User: I have a 64-residue minibinder for a DUF3841 domain-containing protein from Eubacterium pyruvativorans.

Target: MNERVTMWSSQTPEVLDIIRRDGVSTVKRAYIRKKYGETAWIFLEAYDFMNGALRRKVPQPEGAESPVWMFRDPSRASMDASSVLLELSVPADQMICFDLREWQKILGLSFLGSREETAAFQRKLKRFGIREVSDVFGSGFYPSLRREVINSWQNLFSDTAIYEEYIQGAAWCIRKEWIISVTEGGQTNE

Starting design: MKKFKSKRDRAKELLKLMEKILKKGFRNNKEFLRVYEVLKKKIEEGGEISDELIQAAAWHVQNH

Folding the sequences together gives this model.
Amino acid sequence: MNERVTMWSSQTPEVLDIIRRDGVSTVKRAYIRKKYGETAWIFLEAYDFMNGALRRKVPQPEGAESPVWMFRDPSRASMDASSVLLELSVPADQMICFDLREWQKILGLSFLGSREETAAFQRKLKRFGIREVSDVFGSGFYPSLRREVINSWQNLFSDTAIYEEYIQGAAWCIRKEWIISVTEGGQTNE
Amino acid sequence: MKKFKSKRDRAKELLKLMEKILKKGFRNNKEFLRVYEVLKKKIEEGGEISDELIQAAAWHVQNH
């Protein structure tokens, strides 16, 4: 597979050190729990879905437990004062791409479908007395509805073209040989 | 895995994470700041918090 895609990812200097030392960096579940602390539960349903989707396309390397995020538009990558911005040449077969606007809906545990399908699902929730779709995930009383919501997330990967500014990617790792440039931390990216 | 909490509880936890991001270093990300200020105002006023606001806040927390 020879196709490569230029992507941008913001990382900590510590991650960059690991890439330089070991040739590769992956994300562990422990890192996710540390990053979000008590709020990790907000993200874990969505991340479990993305892990499944990524695994179906990209063989999961030993030690990789959560995706690395990257963007076609560098302005979407995080730019806090301590981070470094990595410009990456990524083999297309080592990642999946999706519309970050639809991914936002999944991060909110929302149903993902056509206007009509979404309206029908909302009427179903109302008939069950459920005010918020995320409550379907919290109770354990609605396993069929939970499955229906998660199944709807497959629509993230429709063949619809995505404007470059909305393209987000997920990969299992960042490899040293993918790095084209580094904009180092302590400064705002231009 | 912890159980999901109310939408308002999730909003408050997302706001805390956004405040931590701001303390690490401010960037001229106008969209992050817009989402942060709207979320903060809705929580402080006891106002209704839209799904779209939660979605945007979660995305910014993930990427910062």
């Amino acid at each position: 597979m020879n196709e490569r895609v230029t992507m941008w990812s913001s990382q900590t200097p510590e991650v960059l050190d690991i890439i330089r030392r070991d040739g590769v960096s992956t994300v562990k579940r422990a890192y996710i729990r540390k990053k979000y602390g008590e709020t990790a539960w907000i993200f874990l349903e969505a991340y479990d879905f993305m892990n499944g989707a990524l695994r179906r396309k990209v063989p999961q390397p030993e030690g990789a437990e959560s995706p690395v995020w990257m963007f076609r538009d560098p302005s979407r990558a995080s730019m806090d004062a301590s981070s470094v911005l990595l410009e990456l040449s990524v083999p297309a077969d080592q990642m999946i791409c999706f519309d970050l606007r639809e991914w936002q809906k999944i991060l909110g545990l929302s149903f993902l479908g056509s206007r009509e399908e979404t309206a029908a699902f909302q009427r179903k929730l109302k008939r069950f007395g459920i005010r918020e779709v995320s409550d379907v995930f919290g109770s354990g009383f609605y396993p069929s509805l939970r499955r229906e919501v998660i199944n709807s997330w497959q629509n993230l990967f429709s063949d619809t073209a995505i404007y470059e500014e909305y393209i987000q990617g997920a990969a299992w790792c960042i490899r040293k040989e993918w790095i084209i440039s580094v904009t180092e931390g302590g400064q705002t990216n231009e | 895995m912890k159980k999901f909490k109310s939408k308002r509880d999730r909003a408050k936890e997302l706001l805390k994470l956004m405040e931590k991001i701001l303390k690490k270093g401010f960037r001229n990300n106008k969209e992050f700041l817009r989402v942060y200020e709207v979320l903060k105002k809705k929580i402080e006023e006891g106002g209704e918090i839209s799904d779209e606001l939660i979605q945007a806040a979660a995305w910014h927390v993930q990427n910062h």

How does it sit?

Reply: Every structure and outcome here is computed, not measured. The binder's third helix sets Trp59 against target Phe71, Leu100 and Leu107, while its Gln62 hydrogen-bonds to target Tyr47 and Trp103. Its first helix lies along target Thr39, Ile42 and Phe43, and its N-terminal loop covers target Trp41. This design is the reference until a variant beats it.

User: How should K2A with L14A rank against the reference?

Reply: Far below it in predicted binding. The binder's loop residue Lys2 lets go of target Trp41, and its first-helix Leu14 loses target Phe43. Alanine is probably too short to cover these rings, though either loss could dominate.

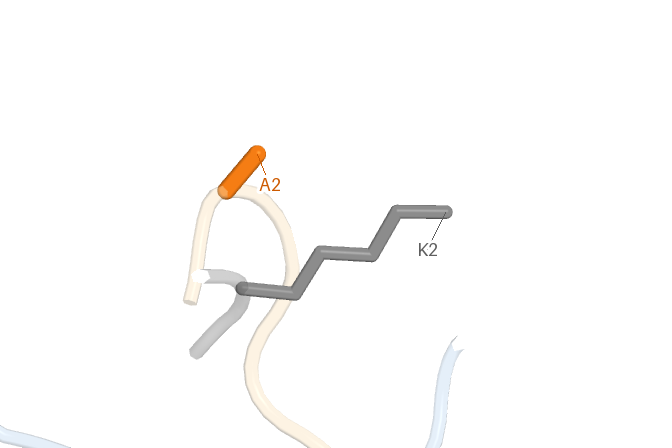
K2A, with no target residue near enough to draw; close-ups show old side chains gray, new ones orange and target residues blue. These views use one predicted model apiece and draw its polar contacts as dashes; the text counts only contacts that most of the models share.

User: Would you keep or drop A58F with H64D?

Reply: Either way, predicted binding holds, so the reference stays. In the third helix, Phe58 extends alanine's contact with target Phe43 to Ile42, Leu107 and Gly108. At the tail, Asp64 gives up target Ser78 and approaches the like-charged target Asp80, possibly cancelling a gain.

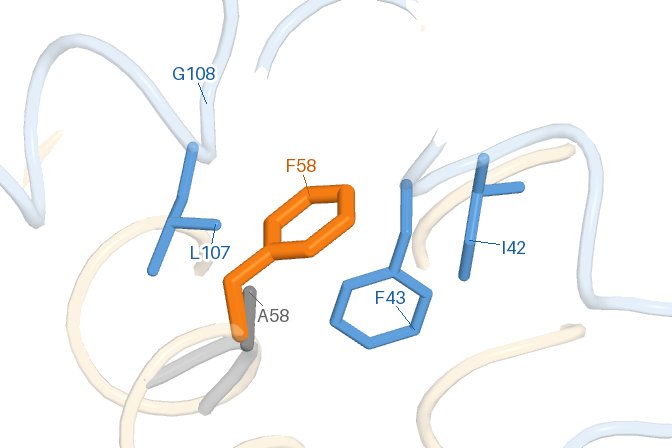
A58F beside target Ile42, Phe43, Leu107 and Gly108.

User: Where does K2R with N63F land?

Reply: Far below the reference, by prediction. Binder Arg2 trades target Trp41 for a salt bridge with target Glu45. Ending the third helix, Phe63 meets target Phe71 and Gln168 but loses the backbone hydrogen bond to target Ser78. Neighboring binder Gln62 loses its aromatic packing, so the new contacts may displace better ones.

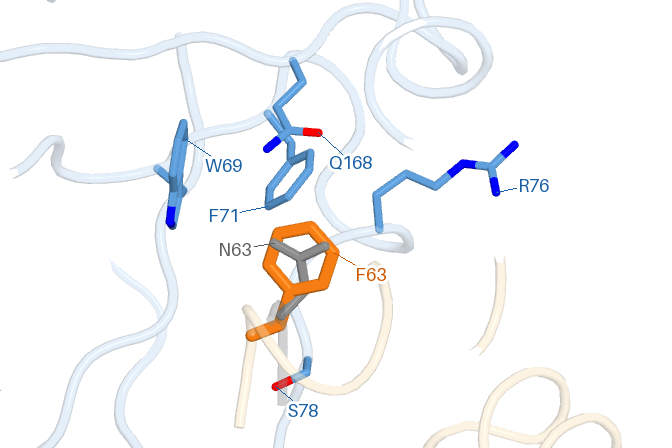
N63F near target Phe71, Ser78 and Gln168.

User: If the reference acquired R10P and Q62L, which way would binding move?

Reply: Sharply downward, the predictions say. Binder Pro10 loses arginine's hydrogen bond to target Ser134 and only grazes target Ile42; proline may also distort the first helix. Binder Leu62 still packs among aromatic rings, but its side chain cannot hydrogen-bond to target Tyr47 or Trp103.

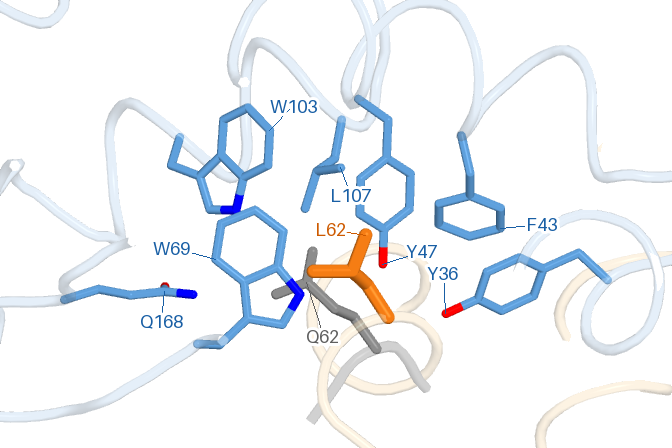
Q62L among target Phe43, Tyr47, Trp69 and Trp103.

User: Is R10P with A58I a help, a hindrance or neither?

Reply: A large predicted hindrance. Binder Ile58 adds contact with target Leu107, but Pro10 again lacks the bond to target Ser134, and the binder shifts. Proline is common to both setbacks, making it the likelier cause.

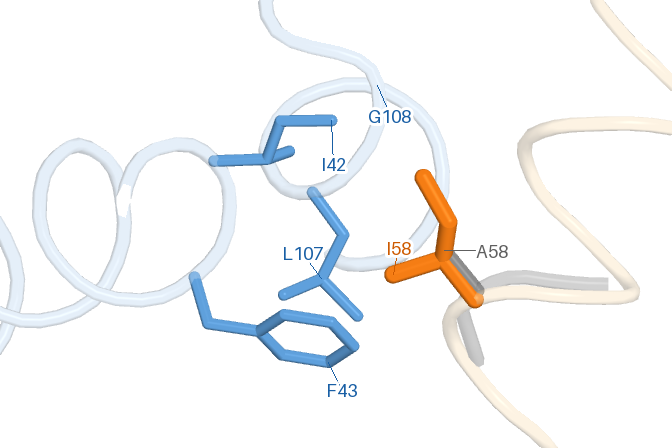
A58I beside target Phe43 and Leu107.

User: How would you rank R27L with Q55Y?

Reply: Level with the reference in predicted binding. Loop residue 27 goes from no steady contact to brushing target Met79 and Asp80. In the third helix, Tyr55 preserves glutamine's packing on target Gln104 and Lys105 and its hydrogen bond to target Ser110, which may explain the tolerance.

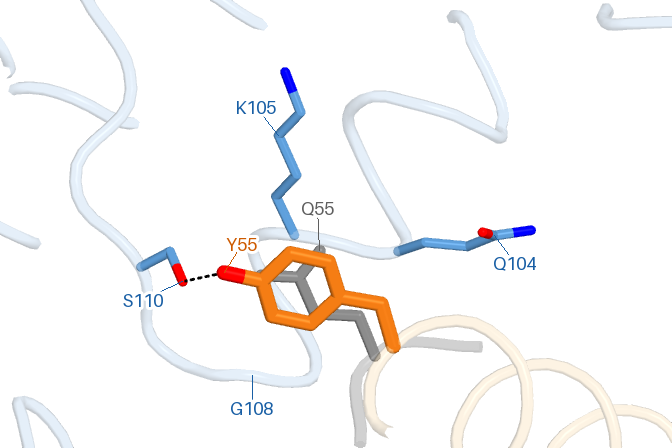
Q55Y against target Gln104, Lys105, Gly108 and Ser110.

User: Keep or drop F4K with A58L?

Reply: Keep it; predicted binding improves, and this becomes the reference. Binder Leu58 reaches beyond target Phe43 to Ile42 and Leu107, a hydrophobic patch that should suit it. Binder Lys4 abandons phenylalanine's site around target Trp41 and Leu109 for the oppositely charged target Asp135. Neither substitution can claim the gain alone.

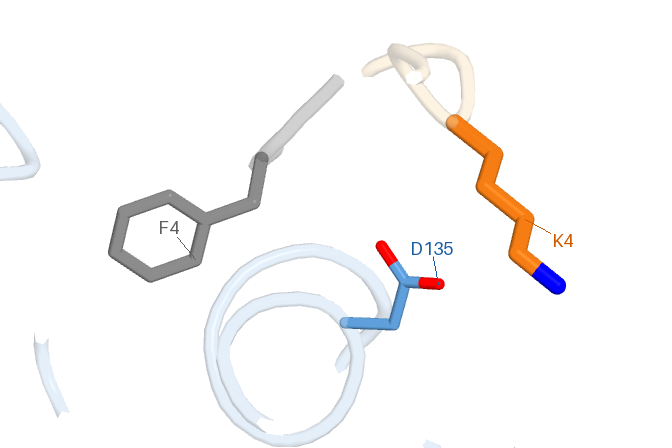
F4K beside target Asp135.

User: Where do K5Y and K7N leave the design?

Reply: Above the reference, by prediction, so both carry forward. In the binder's loop, Tyr5 exchanges a salt bridge with target Glu38 for packing on target Trp41, Leu109, Phe137 and Gly138, plus a backbone hydrogen bond to target Ser134. First-helix Asn7 retains lysine's contacts with target Glu132. The gain plausibly comes from a ring refilling the site binder Phe4 vacated.

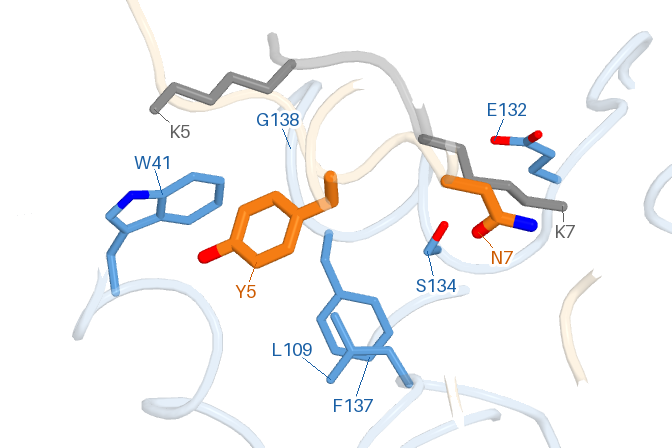
K5Y and K7N with target Trp41, Leu109, Glu132, Ser134 and Phe137.

User: Suppose it acquires E31Y and Q55L. Which way does binding go?

Reply: Steeply downward, as modelled. In the second helix, Tyr31 loses glutamate's faint contact with target Arg76. Binder Leu55 still packs but cannot hydrogen-bond to target Ser110, and the binder moves. That bond may help hold it in register.

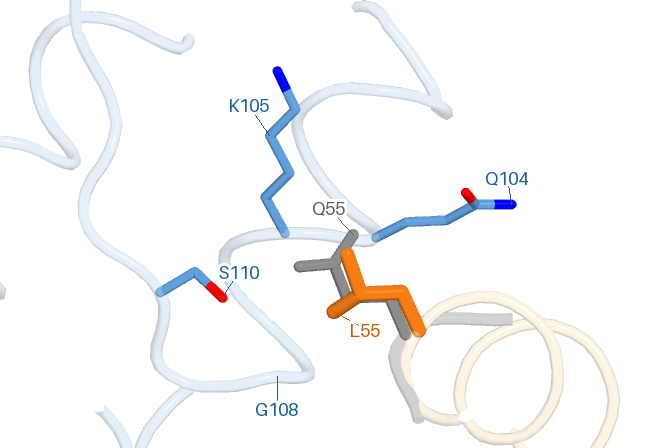
Q55L near target Gln104, Lys105 and Ser110.

User: What is your verdict on E13L with L17E?

Reply: Neither help nor hindrance is predicted. In the first helix, Leu13 adds target Glu38 and Trp41 to its contacts with Thr39 and Ile42. Binder Glu17 loses target Tyr36 but hydrogen-bonds to target Thr39. The changes may offset each other.

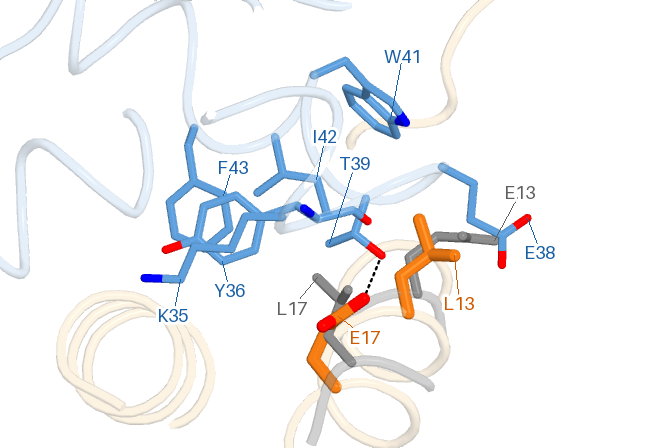
E13L and L17E along target Tyr36, Thr39, Trp41 and Ile42.

User: How does K23A with N29D rank?

Reply: Level with the reference, as computed. First-helix position 23 has no steady target contact before or after. In the following loop, Asp29 turns a glancing contact with target Ser78 into a hydrogen bond, without evident benefit.

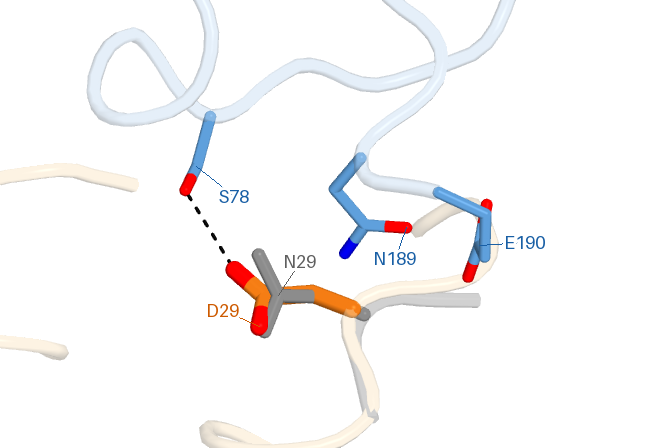
N29D near target Ser78.

User: Would you keep R27K with L58F?

Reply: Either choice gives similar predicted binding. Binder Lys27 loses the packing that arginine makes in this reference on target Met79, Asp80 and Ala81. Binder Phe58 keeps leucine's contacts and adds target Ile42 and Gly108, so the patch apparently has room for a ring.

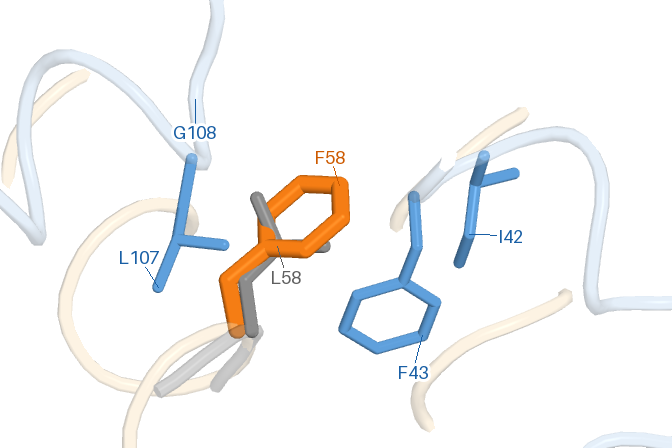
L58F against target Ile42, Phe43, Leu107 and Gly108.

User: Where does K4R with L58A fall?

Reply: On par, by prediction. Binder position 4 only skims target Trp41 with either side chain. Binder Ala58 gives up most of leucine's contact with target Phe43 and Leu107, suggesting that bulk here is dispensable in this reference.

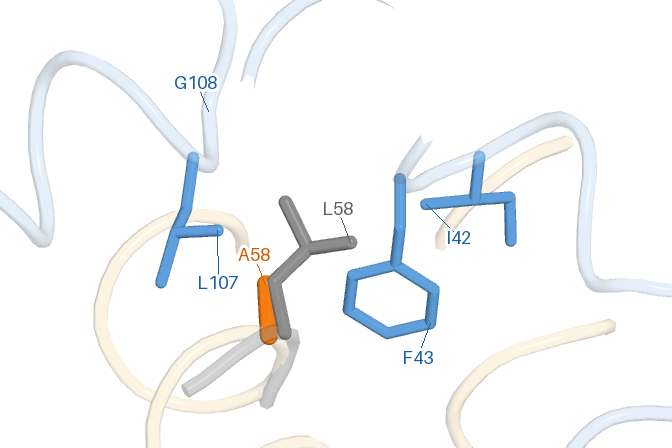
L58A near target Phe43 and Leu107.

User: With N7E and E13Q, where would binding head?

Reply: Downward, the predictions suggest. Binder Glu7 keeps the backbone hydrogen bond to target Glu132 but puts a negative charge beside it, probably causing repulsion. Binder Gln13 swaps packing on target Thr39 and Ile42 for a hydrogen bond to target Glu38, and binder Tyr5 loses some contacts.

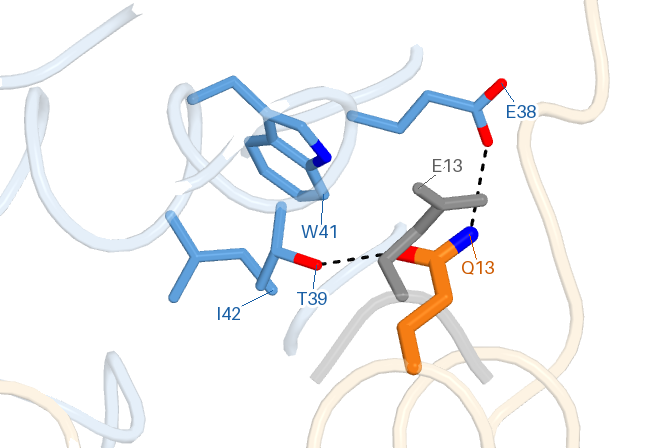
E13Q near target Glu38, Thr39 and Ile42.

User: Do K3L and F26V help or hinder?

Reply: Neither, in predicted terms. Binder Leu3 loses lysine's packing on target Trp41, while position 26 stays only loosely against target Met79. Both loop positions seem peripheral.

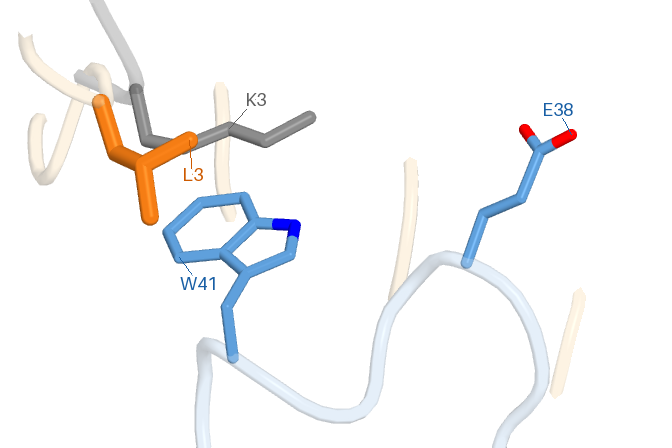
K3L near target Glu38 and Trp41.

User: Where would you rank E13D with A56V?

Reply: Level with the reference in the predictions. The shorter binder Asp13 loses target Ile42 and scarcely reaches target Thr39, so that packing looks optional. Third-helix position 56 merely brushes target Gln104 either way.

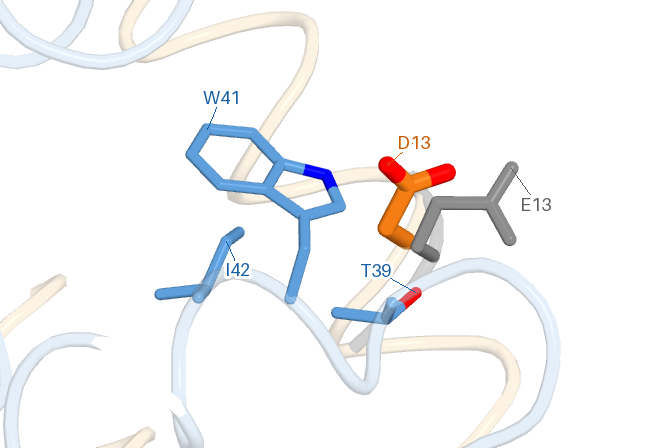
E13D near target Thr39, Trp41 and Ile42.

User: Should I keep or drop Y5G with L14M?

Reply: Drop it; predicted binding suffers. Binder Gly5 surrenders the ring's packing around target Trp41, Leu109 and Phe137, and binder Arg10 loses its bond to target Ser134. Binder Met14 packs on target Thr39 and Phe43 where leucine made little contact, so the missing ring is the likelier cause.

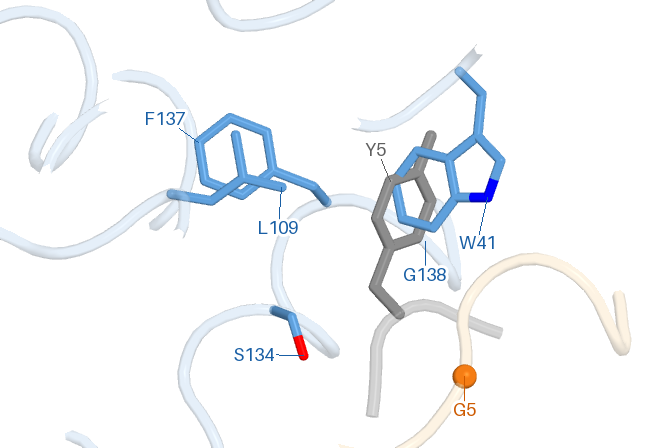
Y5G near target Trp41, Leu109, Ser134 and Phe137.

User: Where does E13W with Q55Y land?

Reply: Far below the reference, as predicted. Binder Trp13 retains target Thr39 and Ile42, and binder Tyr55 keeps the bond to target Ser110. However, binder Arg10 loses target Ile42, and binder Leu17 loses target Thr39. Tyr55 was tolerated earlier, so tryptophan may crowd its neighbors, though the contacts hardly explain so large a drop.

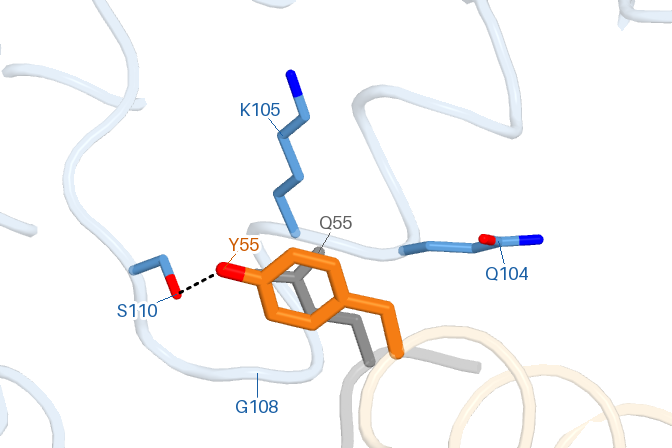
Q55Y against target Gln104, Lys105, Gly108 and Ser110.

User: Which design is best overall?

Reply: The one carrying F4K, K5Y, K7N and A58L, which is predicted to bind better than the start, with a confidently modelled interface.

Final design: MKKKYSNRDRAKELLKLMEKILKKGFRNNKEFLRVYEVLKKKIEEGGEISDELIQAALWHVQNH

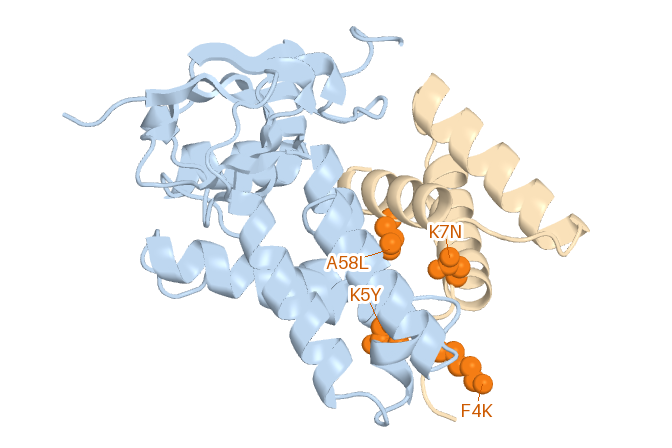
The final complex, with the target pale blue, the binder pale orange and changed side chains as orange spheres.

User: What does this target want from a binder?

Reply: The predictions favor an aromatic side chain in the N-terminal loop, here Tyr5, against target Trp41, Leu109 and Phe137. They also favor hydrogen-bonding side chains: binder Arg10 for target Ser134, glutamine or tyrosine at 55 for target Ser110, and binder Gln62 for target Tyr47 and Trp103. Binder Trp59 and Val61 supply hydrophobic packing, though neither was varied. Position 58, facing target Phe43 and Leu107, accepts alanine, leucine or phenylalanine.

Substitutions came in pairs, so individual blame is inferred. Still, the predictions argue against proline at binder position 10, glycine at 5, leucine at 55 or 62, bulky rings at 13 or 63, and a negative charge at 7, beside target Glu132.